# Mutational analysis of a minibinder against an MmcQ/YjbR family protein

The site on this target, an MmcQ/YjbR family DNA-binding protein from Alphaproteobacteria, mixes numerous acidic side chains with an arginine, a tryptophan, prolines and small polar groups. A binder that covers such a surface displaces water from charged atoms and must make up that cost through its own contacts. The starting binder is a helical miniprotein of 80 residues.

Target sequence: MPSTPEEVRRLAGSLPEVTEGAHNGHPDFRILGRIFATLWVEEERLVLRLSHAQQVEWIEAEPNLFEAVDGAWGRRGWTSLTLWEADEDRLAAALLAAWREVAPAAYDQL

Starting binder sequence: MVERGVRVLREATRDLQELLRGSEREVEELKERAEREVREERTRRGVRSPVRKFLRRVLAKFGGEVRPILRKYTRKVVLI

Backbone model:
């Protein structure tokens, strides 16, 4: 079953220390204040912070699902996920990976 | 690559115009924007990006009724 913006909110909210905010009118998801994902509801697109290695690997394995964000943000690991190409398990795994990428810095700031 | 990107845009536009009678001009304008962006690209991955942006713009403008067409052409973009 294709994923939805509502499912993104549910799954991201289930992760430890996650809060939902907004960025230029788009929902974002933060671990202890650090953004790891943004949600483009009208485009049904999720943008995730990944390591460079994960970004390359995931785009190569699933090019219908993942694409690097344009420009410098993409070079920093920000990666678009097309929601209508993802099932729930893949979405949950992607959200967790982005959370894990950002979590060390978030916890270190405590 | 450009030729394949333009072909996907034209096929998607025809399917969208059949679904969205009364909005043919709006779909055509989105296609023309995407075609210009495709013709400016030098790489295969570069050509895929403007086609994907077209599909996202279509969803944003017309809503969920277009989703079956978007799924079809998202899969075709990979083949560019």
């Amino acid at each position: 079953m294709p994923s939805t913006p509502e499912e993104v909110r549910r799954l991201a909210g289930s992760l430890p220390e996650v809060t939902e905010g907004a960025h230029n009118g788009h929902p974002d998801f933060r671990i202890l204040g650090r953004i790891f994902a943004t949600l483009w509801v009208e485009e049904e697109r999720l943008v995730l912070r990944l390591s460079h290695a994960q970004q390359v690997e995931w785009i190569e394995a699933e090019p219908n699902l993942f694409e690097a964000v344009d420009g410098a943000w993409g070079r920093r690991g920000w990666t678009s996920l097309t929601l209508w190409e993802a099932d729930e398990d893949r979405l949950a795994a992607a959200l967790l990976a982005a959370w894990r990428e950002v979590a060390p810095a978030a916890y270190d700031q405590l | 690559m450009v030729e394949r990107g333009v072909r996907v845009l034209r096929e998607a536009t025809r399917d969208l115009q059949e679904l969205l009678r009364g909005s043919e001009r709006e779909v055509e304008e989105l296609k023309e924007r995407a075609e210009r962006e495709v013709r400016e690209e030098r790489t295969r991955r570069g050509v895929r990006s403007p086609v994907r942006k077209f599909l996202r713009r279509v969803l944003a403008k017309f809503g969920g009724e277009v989703r079956p067409i978007l799924r079809k052409y998202t899969r075709k973009v990979v083949l560019i």

All structures here are computed, and their consequences for binding are estimates that no experiment has checked. Each mutant is made from the best design so far, the incumbent, and compared with it. Mutations always refer to binder residues.

(1) R56W, in helix 3, is predicted to stabilize the complex. The original arginine forms a salt bridge with target E67 and lies against target E43 and R45, which puts two positive charges close together. Tryptophan gives up the salt bridge but keeps the packing, extends it to target S80 and W84, and hydrogen-bonds to target T82. Nearby, binder R52 now rests against target E67, while binder A60 gains contact with target E43 and a backbone-to-backbone hydrogen bond with target E42. The benefit probably combines relief of charge repulsion with the fit of a broad ring that also carries a hydrogen-bond donor. This mutant becomes the incumbent.

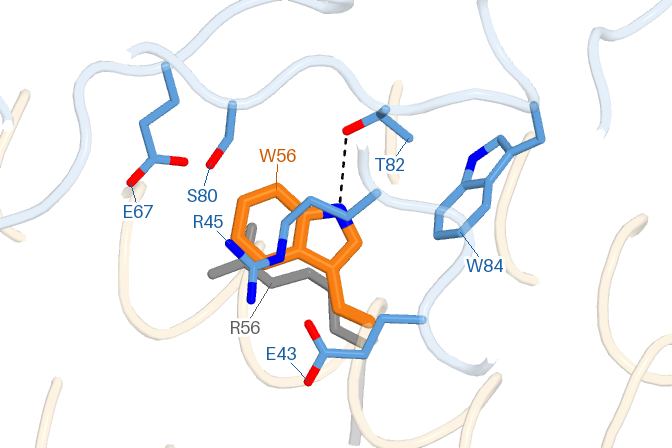
R56W among target E43, R45, E67, S80, T82 and W84, with the old side chain in gray, the new one in orange and target residues in blue. Throughout, dashed lines are the polar contacts of just the one model drawn; the text follows the consensus of the predictions, so the two can differ.

(2) R71H, in helix 4, is expected to reduce affinity. Arginine lies against target W84 and donates a hydrogen bond to its backbone. Histidine retains only the packing, and binder R67 also loses its contact with W84. A short, rigid ring may follow this surface less well than a long, flexible chain, although the comparison does not show which lost contact matters. R71 is retained.

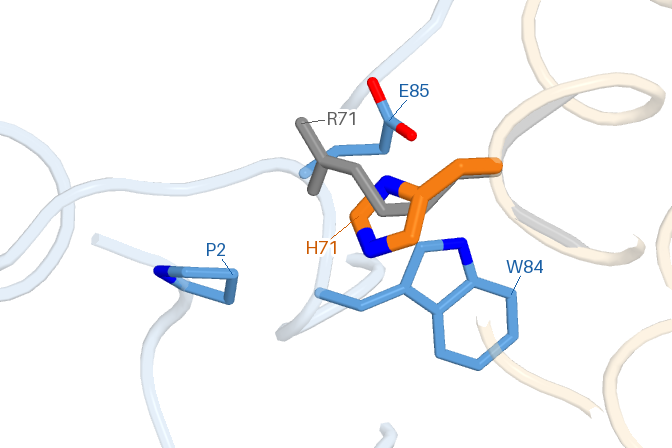
R71H beside target P2, W84 and E85.

(3) L70F is predicted to destabilize the complex severely. Leucine at this helix 4 position sits against target W84, whereas the mutant cannot be placed on the target with confidence. Both side chains are hydrophobic, so shape is the likely difficulty: a larger, flat ring may not fit the space that accommodates a branched aliphatic chain. The incumbent stands.

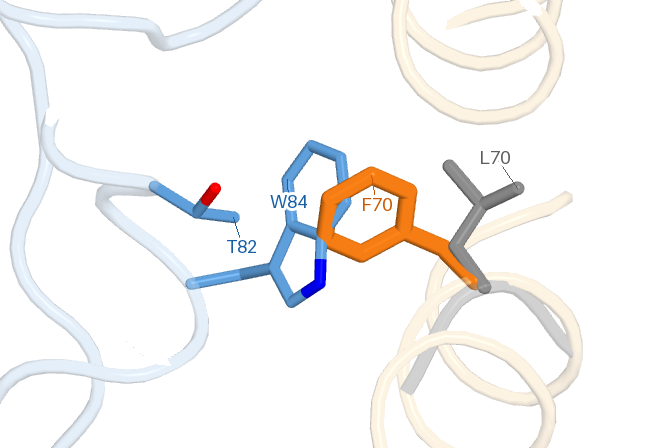
L70F laid onto the incumbent's pose, with target T82 and W84.

(4) With W56N, a large reduction in affinity is expected. The binder's tryptophan spans target E43, R45, S80 and W84 and hydrogen-bonds to T82, and no reliable bound arrangement emerges after its replacement. Asparagine can also donate a hydrogen bond, but it offers far less surface. This suggests that a donor alone cannot substitute for the indole ring, and W56 stays.

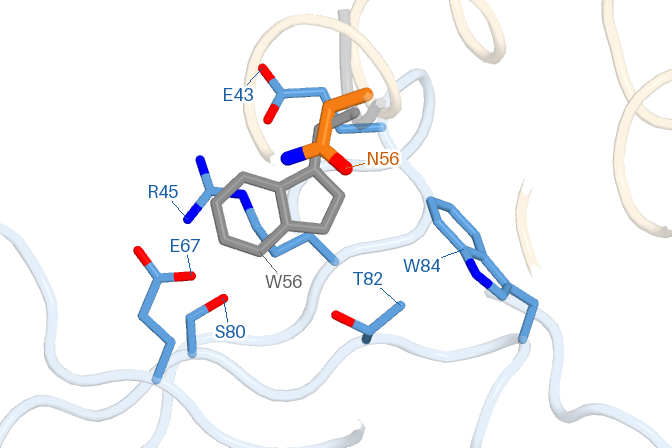
W56N shown with target E43, R45, E67, S80, T82 and W84.

(5) V8I is predicted to leave the stability of the complex essentially unchanged. The position lies in helix 1, where neither valine nor isoleucine makes lasting contact with the target. An extra methylene group away from the interface presumably has little to act on. The mutation is not carried forward.

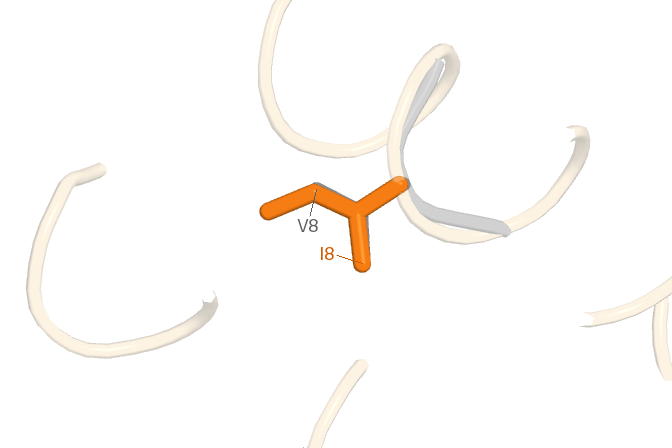
V8I, with no target residue near enough to be drawn.

(6) L59K, in helix 3, is expected to reduce affinity sharply. Leucine lies against target E43, E44 and W84, and the lysine mutant has no well-defined binding mode. Two neighboring glutamates might seem to invite a positive charge, but glutamate also has methylene groups that can take part in nonpolar packing. Together with the tryptophan, they probably form a patch where the cost of stripping water from a charge outweighs any attraction. The mutant is discarded.

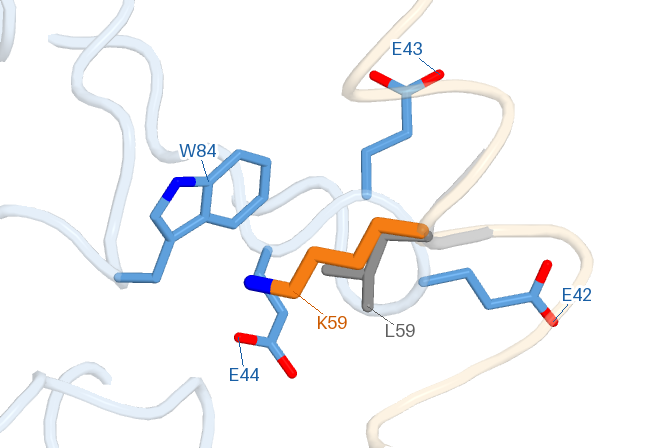
L59K superimposed on the incumbent's pose, near target E42, E43, E44 and W84.

(7) Strong destabilization of the complex is predicted for W56E. The modeling yields no trustworthy placement, so new contacts cannot be assigned. Glutamate could in principle pair with target R45, but it would also sit near target E43 and E67 and lacks the indole's hydrogen-bond donor. As with asparagine, loss of the broad ring is a plausible cause, here perhaps compounded by repulsion. The incumbent keeps W56.

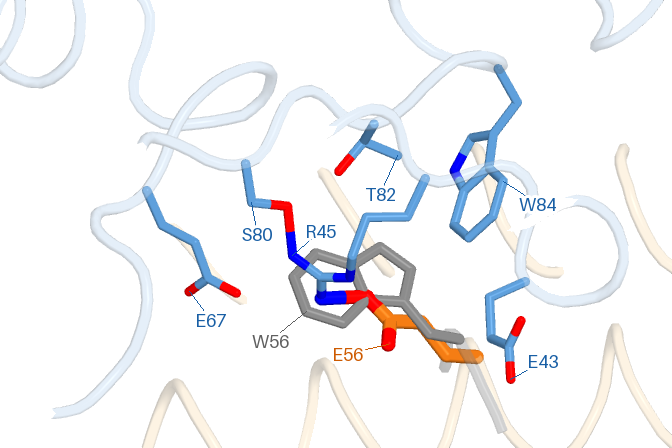
W56E surrounded by target E43, R45, E67, S80, T82 and W84.

(8) A60N, in helix 3, is predicted to destabilize the complex greatly. Alanine nestles against target E42 and E43, near enough for its backbone to hydrogen-bond with that of E42. With asparagine, the position of the binder becomes uncertain. So close an approach of two main chains may leave little room for a polar amide that needs partners of its own. The mutation is not adopted.

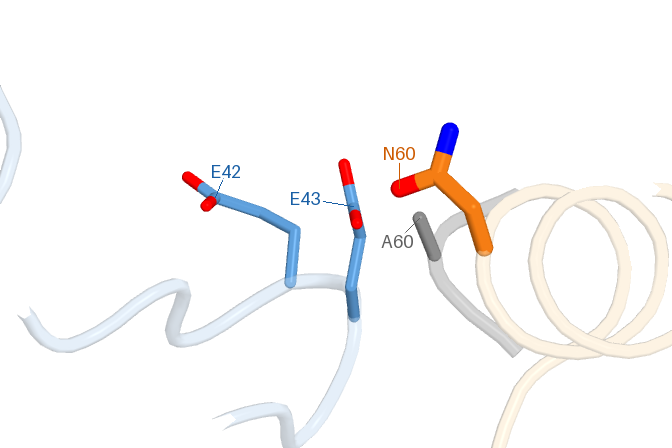
A60N next to target E42 and E43.

(9) Reduced affinity is expected from R75V, in helix 4. Arginine forms a salt bridge with target E85, while valine makes no persistent contact with the target. The lost charge pair is the simplest explanation, and the lower helix propensity of a β-branched residue may add to it. R75 remains in place.

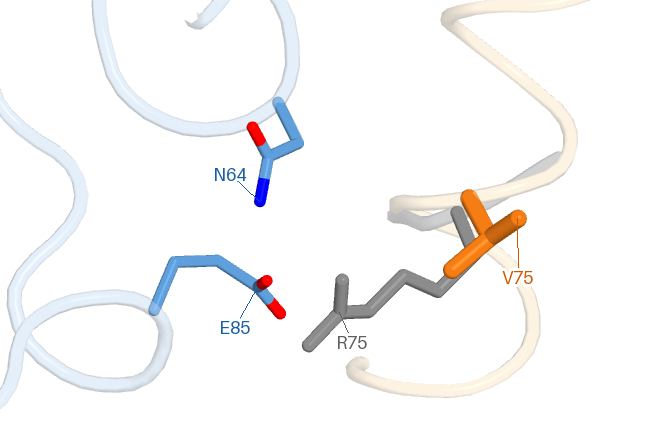
R75V with target N64 and E85.

(10) K53H, in helix 3, is expected to reduce affinity substantially. Lysine pairs with D70 in a target loop, and the histidine mutant finds no dependable orientation on the target. Histidine is shorter and mostly uncharged at neutral pH, so it probably cannot maintain this salt bridge. The incumbent is unchanged.

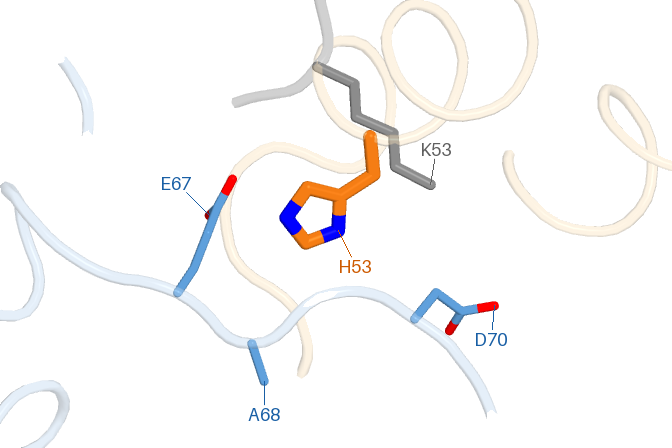
K53H near target E67, A68 and D70.

(11) A60K is predicted to destabilize the complex. Lysine still lies against target E42 and E43, but the backbone hydrogen bond to E42 disappears and no salt bridge replaces it. The penalty is smaller than for asparagine, so size alone does not account for the results at this position. A flexible lysine may be able to turn its polar end toward solvent while still disturbing the close approach that alanine allows. A60 is kept.

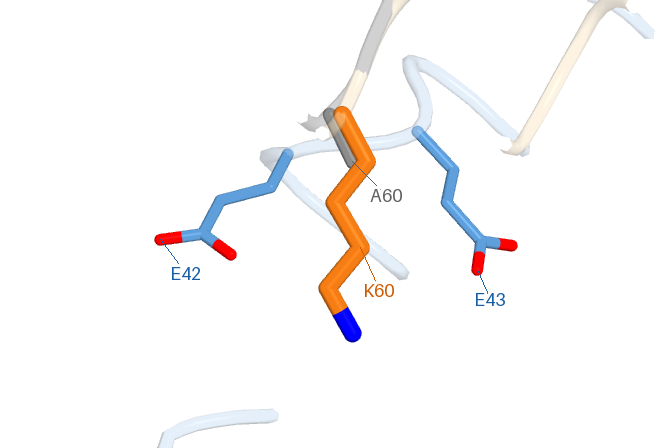
A60K alongside target E42 and E43.

(12) R52Q, in helix 3, is expected to enhance affinity. Arginine lies along target E67, forms a salt bridge with it and hydrogen-bonds to the backbone of target P63. Glutamine exchanges all of these for a hydrogen bond to target T82, the strand residue that binder W56 also engages. The contacts alone do not explain why the trade is favorable; one possibility is that a shorter, neutral side chain costs less to desolvate and immobilize. The new incumbent carries R52Q and R56W.

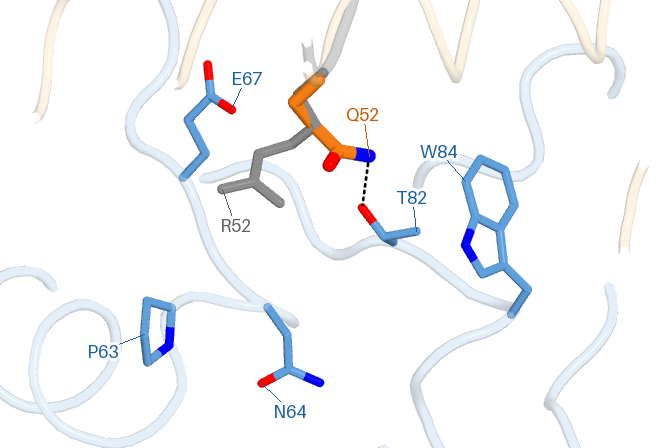
R52Q among target P63, N64, E67, T82 and W84.

(13) L59M is predicted to stabilize the complex. Methionine touches the same target residues as leucine, E43, E44 and W84, so no new partner accounts for the gain. Its unbranched chain and polarizable sulfur may conform better to the indole and the glutamate stems while keeping the patch uncharged. L59M joins R52Q and R56W in the incumbent.

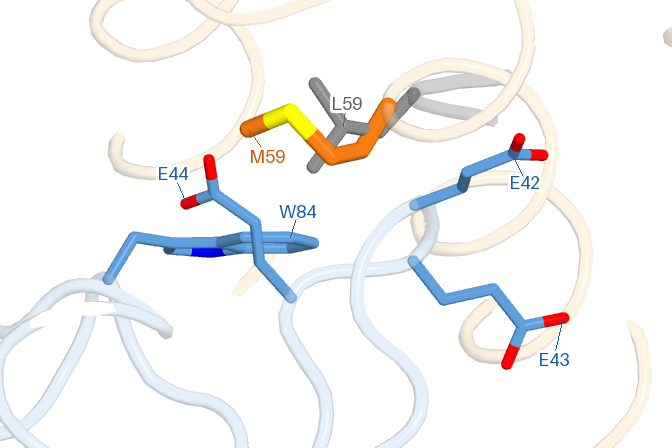
L59M with target E42, E43, E44 and W84.

(14) For M59E, the expected reduction in affinity is large. Methionine's packing against target E43, E44 and W84 gives way to a complex too uncertain to interpret. A carboxylate here would probably be repelled by the two glutamates. Because lysine also fares badly, the broader inference is that this position favors a nonpolar side chain over a charge of either sign. M59 is retained.

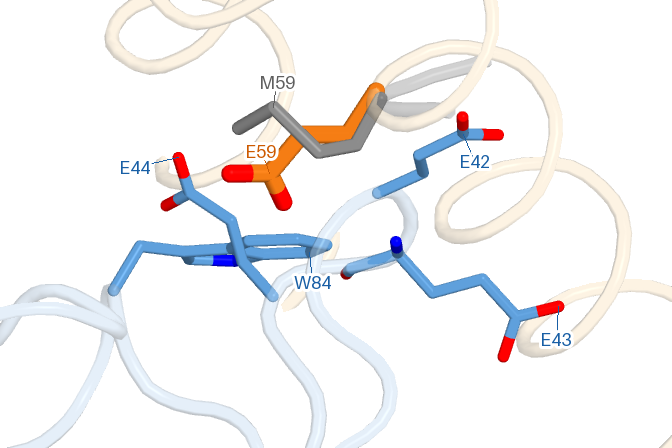
M59E placed on the incumbent's pose, beside target E42, E43, E44 and W84.

(15) R67Y, in helix 4, is predicted to destabilize the complex markedly. Arginine contacts target P2 and W84 and forms a salt bridge with target E44. Tyrosine still reaches W84, and it both rests on E44 and hydrogen-bonds to it, but the charge pair and the P2 contact are gone. A neutral hydrogen bond appears to be a poor substitute for the ionic interaction, and the stiffer ring may also fit less well. The incumbent keeps R67.

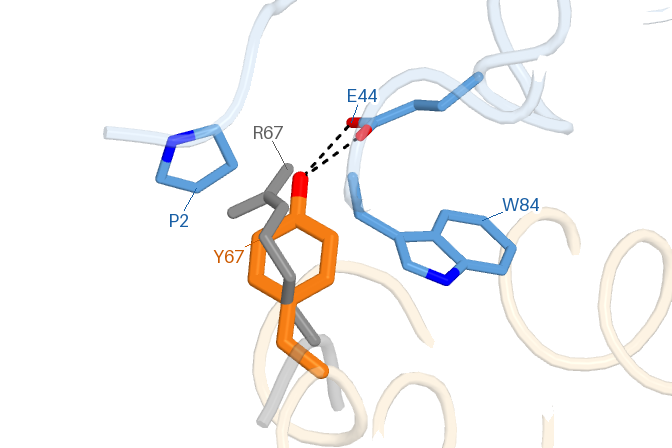
R67Y near target P2, E44 and W84.

(16) R71M is expected to leave affinity about the same. In the current incumbent, arginine lies against target P2 and W84 and hydrogen-bonds to the W84 backbone. Methionine preserves both packing contacts without the hydrogen bond. Taken with the histidine mutant, which was made on an earlier incumbent, this suggests that a long, flexible chain matters more here than the charge or the polar bond. The mutation is not carried forward.

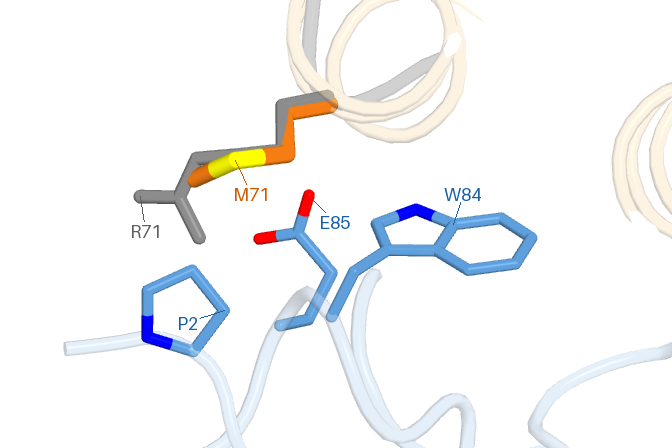
R71M shown with target P2, W84 and E85.

(17) L70F, now made on the incumbent that includes R52Q and L59M, is again predicted to destabilize the complex severely. Leucine still rests against target W84, and phenylalanine once more leaves the bound arrangement unresolved. The intervening mutations in helix 3 apparently do nothing to accommodate the ring. L70 stays.

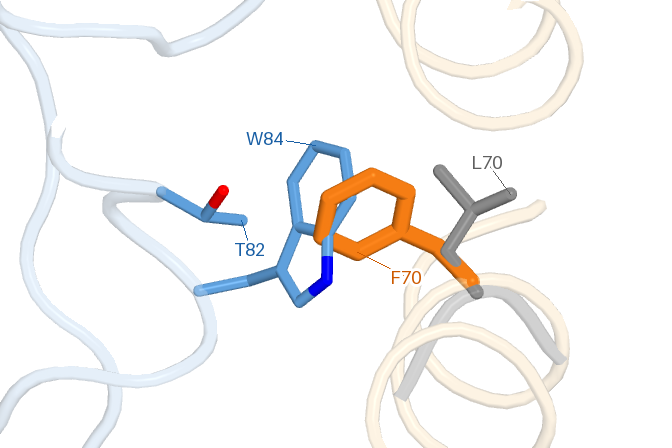
L70F overlaid on the current incumbent's pose, with target T82 and W84.

(18) P50K, in helix 3, is expected to enhance affinity. Proline has no sustained contact with the target, and lysine only grazes target D70. The hydrogen bond from binder Q52 to target T82, first seen with R52Q, registers as gained again, which suggests that it comes and goes between models. So faint a direct contact explains little. Replacing proline may let this part of the helix adjust, and the added positive charge may be drawn to the acidic surface from a distance. The mutant becomes the incumbent.

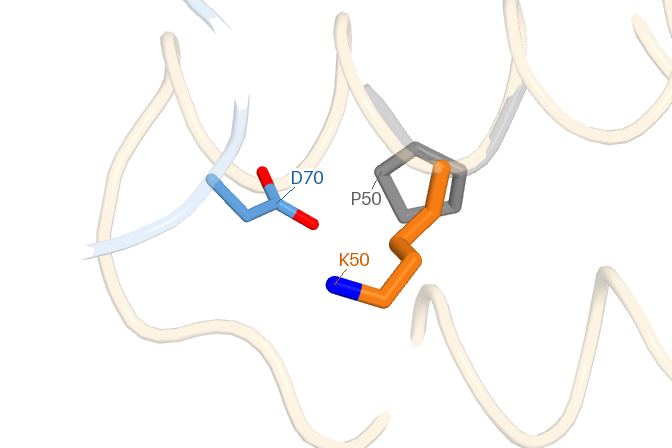
P50K with target D70.

The best design overall carries P50K, R52Q, R56W and L59M. It is predicted to form a far more stable complex than the starting binder, and its interface is modeled with confidence.

Final binder sequence: MVERGVRVLREATRDLQELLRGSEREVEELKERAEREVREERTRRGVRSKVQKFLWRVMAKFGGEVRPILRKYTRKVVLI

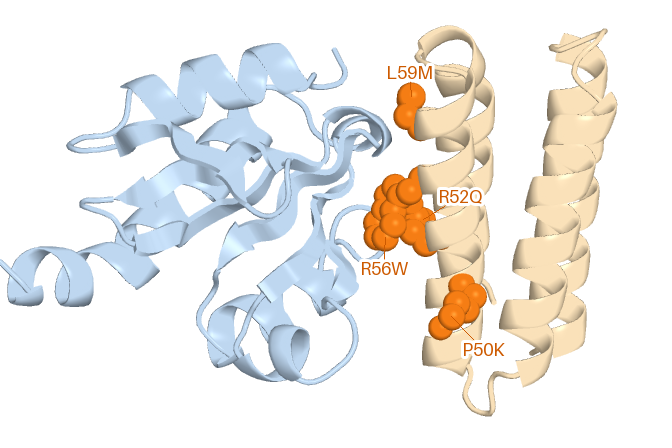
The whole final complex, with the target in pale blue, the binder in pale orange and the side chains that differ from the start as orange spheres.

The predictions favor a binder whose helices 3 and 4 surround target W84 with well-fitted, largely nonpolar surface. Tryptophan is the best residue tested at binder position 56, where it combines broad packing with a hydrogen bond to target T82. Glutamine, which shares that partner, is preferred to arginine at 52. Position 59 favors methionine over leucine, position 70 favors leucine, and position 71 accepts the long chain of either arginine or methionine. Alanine suits position 60, where the two backbones meet.

Around this core, the models favor long, positively charged side chains facing specific acids: binder K53 with target D70, R67 with E44, and R75 with E85. Lysine is also preferred to proline at position 50. Binder S49 hydrogen-bonds to target E67, L55 and T74 contact target W84, and V78 covers target P63 and N64, but these positions are not varied and their preferences remain unknown.

The predictions disfavor smaller polar residues at 56, a charge of either sign at 59, larger polar residues at 60, phenylalanine at 70, histidine at 71, and loss of the salt bridges at 53, 67 or 75. Although the site is acidic, positive charge appears to help only in particular places, and uncharged side chains are preferred at 52, 56, 59 and 60.